# Changes to an antibody Fv against A-type ATP synthase subunit F

The target is A-type ATP synthase subunit F from Methanococcus maripaludis.

Target sequence (residues cited without a prefix): MRIGVVGDPDVVVGFRLAGLTDVYEVKSPEQAAKAIEELNNNSEIGLIITTERIGEQIRDSISGVKKIVVEVPDKNGPIVRENDPVKVLVRNAVGVDIK

Starting Fv (heavy chain H: and light chain L:, each numbered sequentially): VH: QVQLVQSGAEVKKPGSSVKVSCKASGGIFKNFVLSWVRQAPGQGLEWMGWIIVLVGMPNYAQKFQGRVIITADESSNTAYMELNSLKSEDTAVYYCAKEPSKRDGDTLRISLNLPSIWGQGTMVTVSS VL: DIVLTQTPLSLPVSLGDQASISCRSSQSLLSEYGSTRLHWYLQKPGQSPKLLIYKVSNRFSGVPDRFSGSGSGTDFTLKISRVEAEDLGVYFCSQSVSITSVTFGAGTKLELK

All structures and binding effects described here come from computation, not from experiment.

1. The first mutant, H:L54Y/H:T107I/L:S35D/L:S98T, has far lower predicted affinity than the starting design, which remains the reference. H:T107, in CDR-H3, hydrogen bonds to the target backbone at I62, S63 and V65, and isoleucine has no hydroxyl to offer there. In CDR-H2, H:L54 rests against G46, where tyrosine needs more room. L:S35D puts an acid beside E52, while L:S98 only grazes P73. The mutant cannot be placed reliably on the target, so the lost hydroxyl and charge repulsion are plausible causes, but neither is isolated.

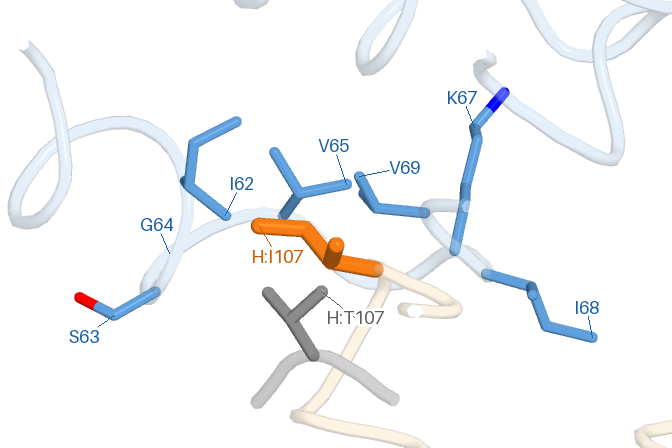
H:T107I laid onto the reference pose near I62, S63, V65 and V69, with the old side chain gray, the new one orange and target residues blue. Each close-up shows one of several predicted models, with close polar atoms joined by dashes; the discussion ignores those that don't recur across predictions.

2. H:G105A alone lowers predicted affinity. This CDR-H3 glycine just brushes S63, and alanine makes fuller contact with it, so the contacts do not explain the loss. Glycine can adopt backbone angles that other residues find costly, and the loop may depend on that freedom.

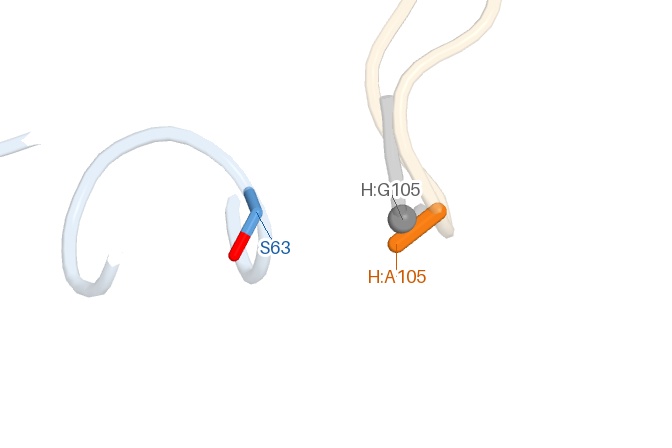
H:G105A beside target S63.

3. With H:R109I/H:L112Y/L:R37V, predicted affinity is much lower. In the reference, H:R109 of CDR-H3 pairs with E71, hydrogen bonds to the G55 backbone and lies against I62, while H:L112 covers V70. L:R37, in CDR-L1, forms a salt bridge with E52 and leans on P73. Short, branched hydrocarbons cannot replace the polar bonds of either arginine, and tyrosine may crowd V70. There is no dependable model of this complex to tell those effects apart.

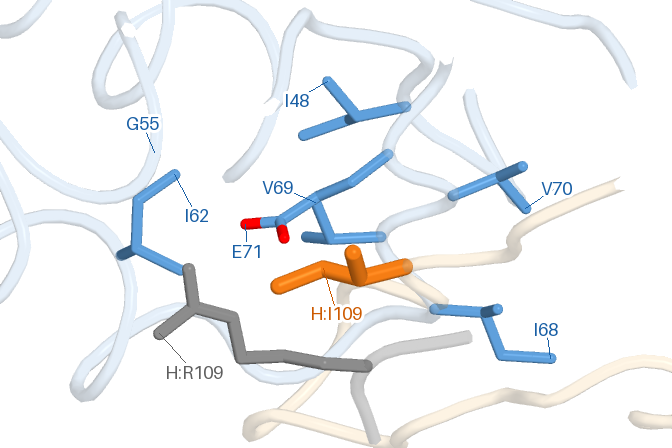
H:R109I laid onto the reference pose, with G55, I62, V69 and E71.

4. Predicted affinity is higher for H:R109W/L:E32R/L:R37N/L:V97T, which becomes the reference. H:W109 gives up the salt bridge to E71, but it removes a positive charge from beside R59 and spreads its ring across G55, R59, I62, V69 and E71, between a target helix and strand. Where L:E32 hardly reached G77 and P78, L:R32 pairs with D10 and makes a backbone hydrogen bond to K75. L:N37 holds E52 by a hydrogen bond in place of the salt bridge, and L:T97 in CDR-L3 meets N76. The pose also shifts: L:Y33 gains a hydrogen bond to D8, H:D106 lets go of S63 and K66, and H:D104 loses its salt bridge to R59 and approaches D60. The tryptophan is an attractive explanation, but the gain belongs to the set.

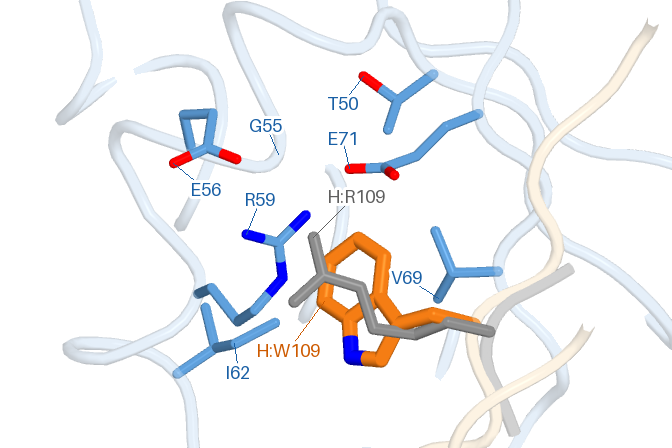
H:R109W among G55, R59, I62, V69 and E71.

5. H:S111D/L:R32E/L:I99F gives far lower predicted affinity and is dropped. H:S111 sits at the edge of E71, so aspartate would bring like charges together. Restoring glutamate at L:32 removes the salt bridge and faces D10 with another acid. L:I99 lies against V72, where a phenyl ring may fit poorly. These are inferences from the reference, since the mutant finds no convincing pose.

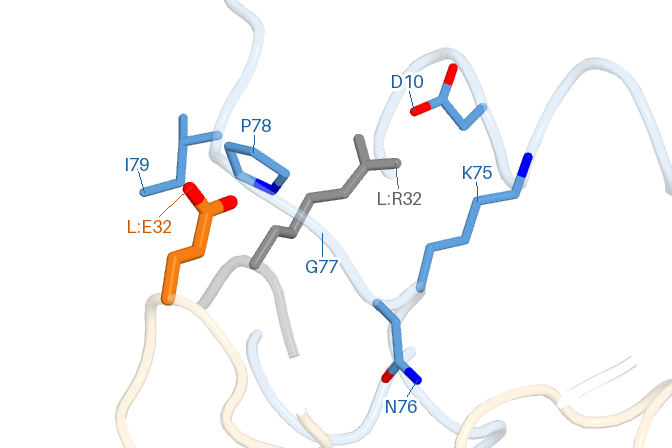
L:R32E laid onto the reference pose, near D10 and the loop from K75 to I79.

6. The single change H:K102W raises predicted affinity and is carried forward. The CDR-H3 lysine has no lasting target contact in the reference, though it lay near R59 in the starting design. Tryptophan only skims R59 and E71. With so little new contact, the benefit may come partly from taking a positive charge away from the neighborhood of R59.

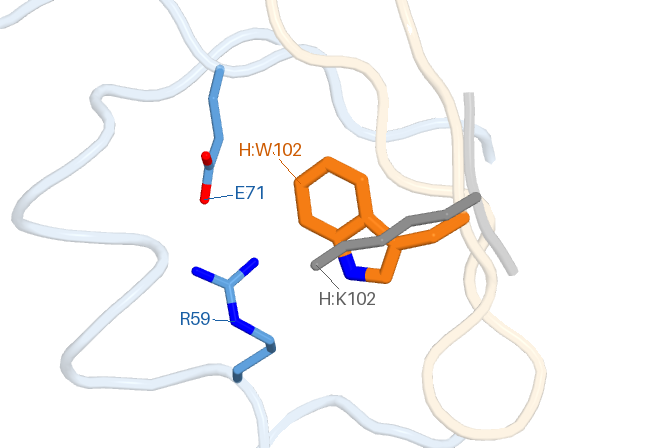
H:K102W with target R59 and E71.

7. H:P100K also changes CDR-H3, and its higher predicted affinity makes it the new reference. Neither proline nor lysine holds a contact with the target, so the interface offers no direct explanation. Replacing proline frees the backbone, which might let the loop settle more comfortably.

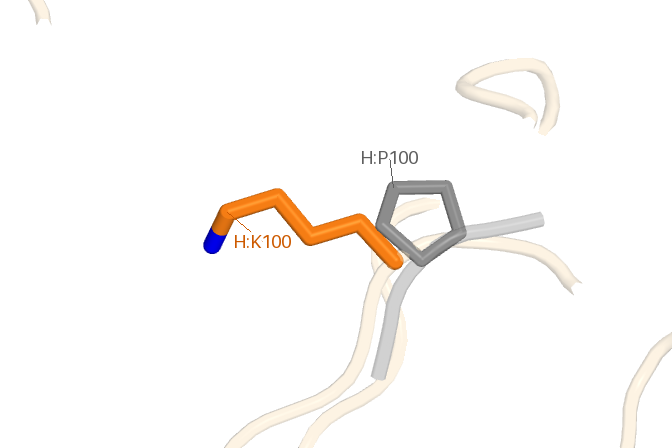
H:P100K, with no target residue close enough to draw.

8. H:I28T leaves predicted affinity about the same and is not kept. This CDR-H1 position stays clear of the target with either side chain. Elsewhere, H:I52 and H:V55 come to rest against L47, without evident benefit.

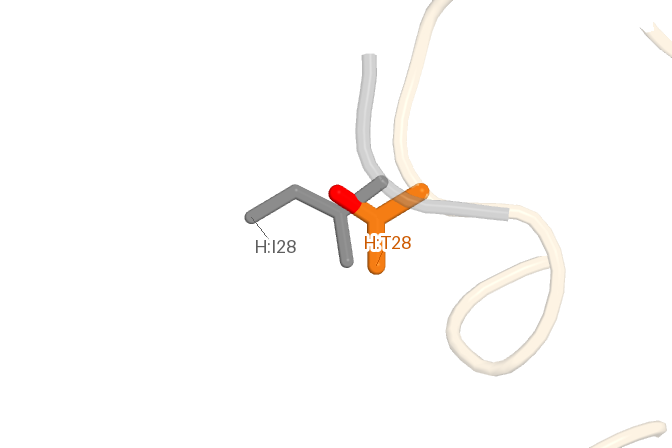
H:I28T, shown without target residues because none is nearby.

9. For H:K30R/H:E99H/L:L30V, predicted affinity is higher, and all three changes enter the reference. H:30 in CDR-H1 and H:99 in CDR-H3 make no persistent target contact before or after. Shortening L:L30 trades its packing against I79 for glancing contact with N76, G77 and I79. The new contacts appear elsewhere, with H:V55 against L47, H:W102 against E71 and H:N113 against P73, while H:T107 loses its backbone-to-backbone bond with V65. This suggests an indirect adjustment of the fit that cannot be assigned to any one change.

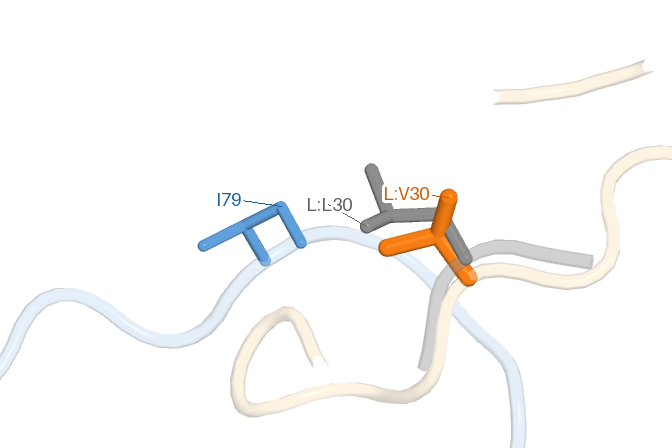
L:L30V beside target I79.

10. H:D104H/H:L108V/L:R32L makes little difference to predicted affinity, so the reference stands. H:H104 stays against R59 and replaces an unfavorable charge pairing with D60 by a hydrogen bond. H:V108 keeps the backbone bond to V69 and adds contact with I68. L:L32 loses D10 and V80 but retains the backbone bond to K75 and touches G77. Gains and losses may cancel, or each may simply be small.

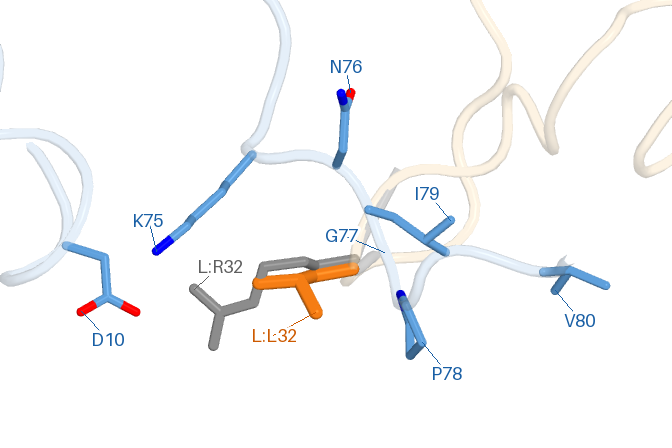
L:R32L with D10 and the loop from K75 to V80.

11. Predicted affinity is essentially unchanged by H:I52L, which is not retained. Leucine turns a marginal CDR-H2 contact with L47 into proper packing, and H:L54 picks up I68. Either isomer seems to suit this hydrophobic patch, and a fuller contact need not bring an advantage.

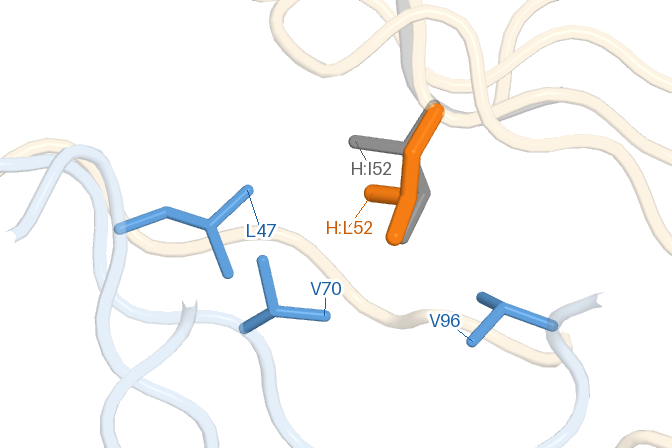
H:I52L near L47, V70 and V96, with the reference laid onto the mutant's pose.

12. L:R32Q has about the same predicted affinity as the reference, and arginine stays. Glutamine preserves the backbone hydrogen bond to K75 but loses the D10 salt bridge, the packing against K75 and the contacts with V80. Because this is a single change, it argues that the salt bridge contributes little, perhaps because pairing the charges barely repays the cost of stripping water from them.

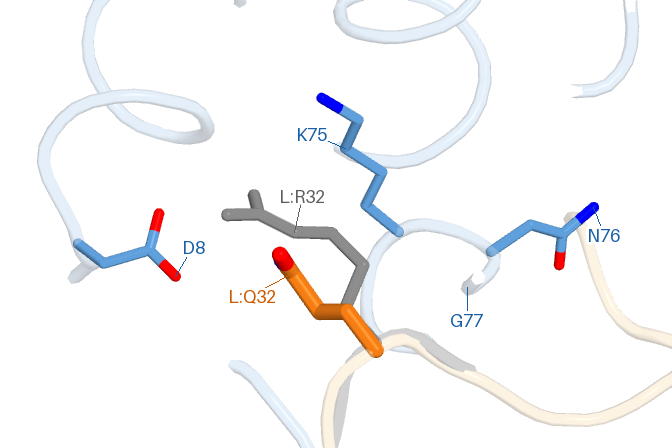
L:R32Q near D8, K75, N76 and G77, with the reference laid onto the mutant's pose.

13. With L:G34K, predicted affinity holds roughly level, and the reference is unchanged. Neither residue engages the target steadily, although the CDR-L1 neighbors L:R32 and L:Y33 now reach I79. Unlike H:G105, this glycine appears to be replaceable.

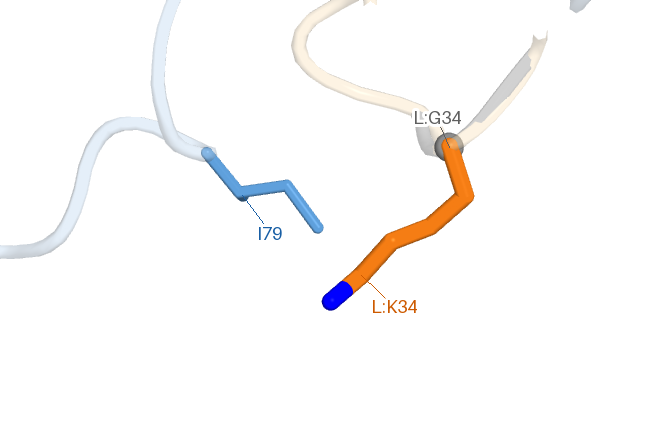
L:G34K with target I79.

14. H:I110R sends predicted affinity far lower. The isoleucine lies against I68 while its backbone hydrogen bonds to V69 and E71, pairing CDR-H3 with the target strand. Arginine brings a long, charged side chain to this hydrophobic contact and probably disturbs the pairing as well. No reliable pose emerges to confirm that mechanism, but here the loss traces to one position.

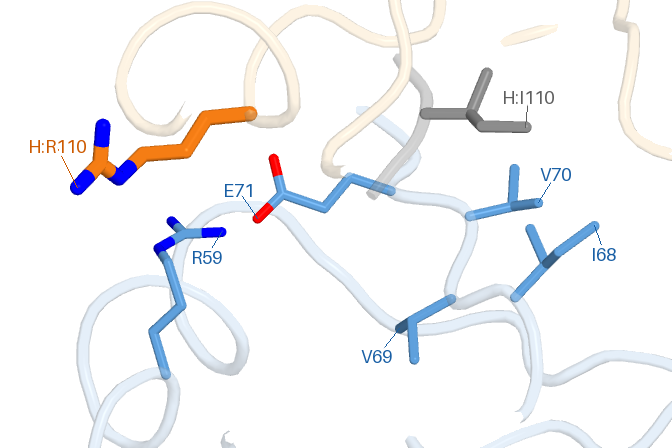
H:I110R laid onto the reference pose, with R59 and residues I68 to E71.

15. The mutant H:G105S/H:T107P/H:W109F/L:Y33I has much lower predicted affinity. H:F109 keeps the tryptophan's partners and adds I36, so it is not the obvious culprit. H:P107 touches I62 and V65 but no longer hydrogen bonds to their backbone, having neither a hydroxyl nor an amide hydrogen. H:S105 drifts from S63 and replaces a glycine where alanine was already unfavorable. L:I33 keeps R53 and D74 but loses V80. Further away, H:V55 and H:M57 leave I3, the methionine meeting N92 and V96 instead, and H:D104 leaves R59. A distorted CDR-H3 is a reasonable reading, though the changes are not separated.

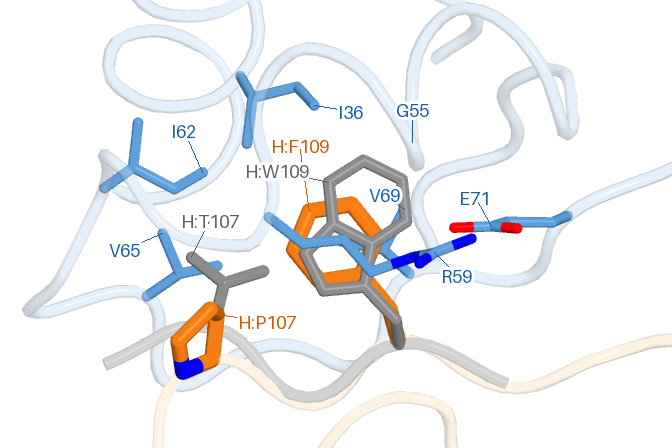
H:W109F and H:T107P near I36, R59, I62, V65, V69 and E71, with the reference laid onto the mutant's pose.

16. Predicted affinity is far lower for H:L54Y/H:V55Q/H:N113Y/L:R32K. In the reference, H:L54 and H:V55 together cover M1, I3, G46 and L47. H:Y54 keeps G46 and reaches I68, and H:Q55 keeps only L47, so the pair abandons M1 and I3. H:L112 also loses V72. H:Y113 adds a hydrogen bond to E52, L:K32 retains D10 and K75 while losing V80, and new contacts form with D8, P85 and N92, yet these do not compensate. Since L:32 tolerates leucine and glutamine, suspicion falls more on the larger, more polar CDR-H2 residues, though H:Y113 is not cleared.

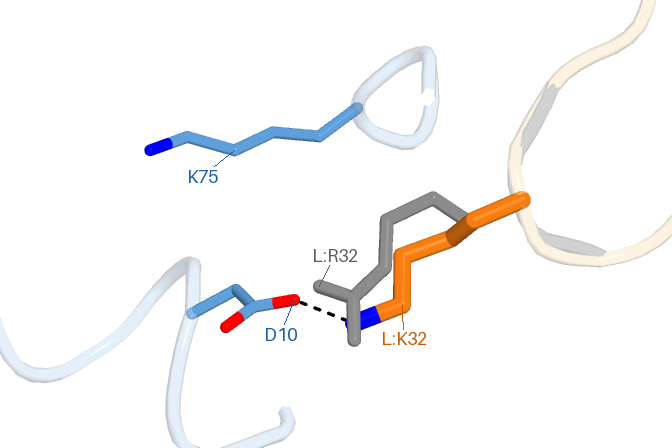
L:R32K with D10 and K75, with the reference laid onto the mutant's pose.

The best design is mutant 9, whose predicted affinity is far higher than that of the start and whose interface is modelled with confidence. It carries H:K30R/H:E99H/H:P100K/H:K102W/H:R109W and L:L30V/L:E32R/L:R37N/L:V97T.

Final sequence: VH: QVQLVQSGAEVKKPGSSVKVSCKASGGIFRNFVLSWVRQAPGQGLEWMGWIIVLVGMPNYAQKFQGRVIITADESSNTAYMELNSLKSEDTAVYYCAKHKSWRDGDTLWISLNLPSIWGQGTMVTVSS VL: DIVLTQTPLSLPVSLGDQASISCRSSQSLVSRYGSTNLHWYLQKPGQSPKLLIYKVSNRFSGVPDRFSGSGSGTDFTLKISRVEAEDLGVYFCSQSTSITSVTFGAGTKLELK

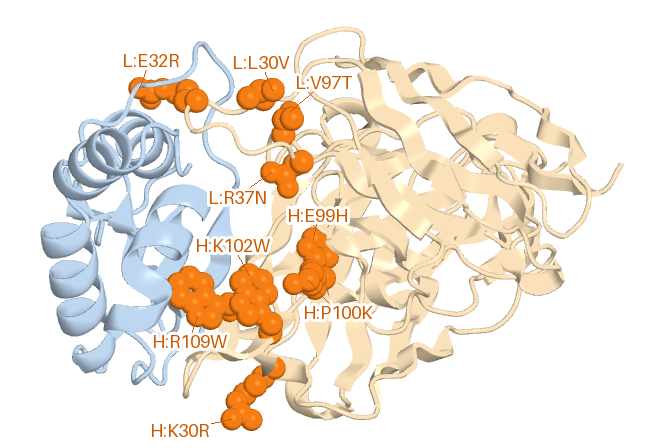
The whole final complex, with the target pale blue, the binder pale orange and side chains that differ from the start as orange spheres.

The predictions favor a binder whose CDR-H3 runs along the target strand from V69 to E71, with backbone hydrogen bonds from H:108, H:110 and H:112 and aliphatic side chains over I68, V70 and V72. Around that core they favor glycine at H:105, a hydrogen-bonding threonine at H:107 and a broad aromatic ring at H:109, although the last two were changed only in combination. Tryptophan at H:102 and lysine in place of proline at H:100 each help alone, the latter without a steady target contact.

On the flanks, the models prefer aliphatic residues at H:54 and H:55 for the patch formed by M1, I3 and L47, and polar or basic partners for E52 at L:35, L:37 and L:55. L:32 accepts arginine, glutamine or leucine, all of which keep the backbone bond to K75. The clearest things to avoid are arginine at H:110 and even a small side chain at H:105. With less certainty, the predictions also argue against removing the H:107 hydroxyl, putting larger polar residues on the CDR-H2 patch, and placing acids beside E52, E71 or D10.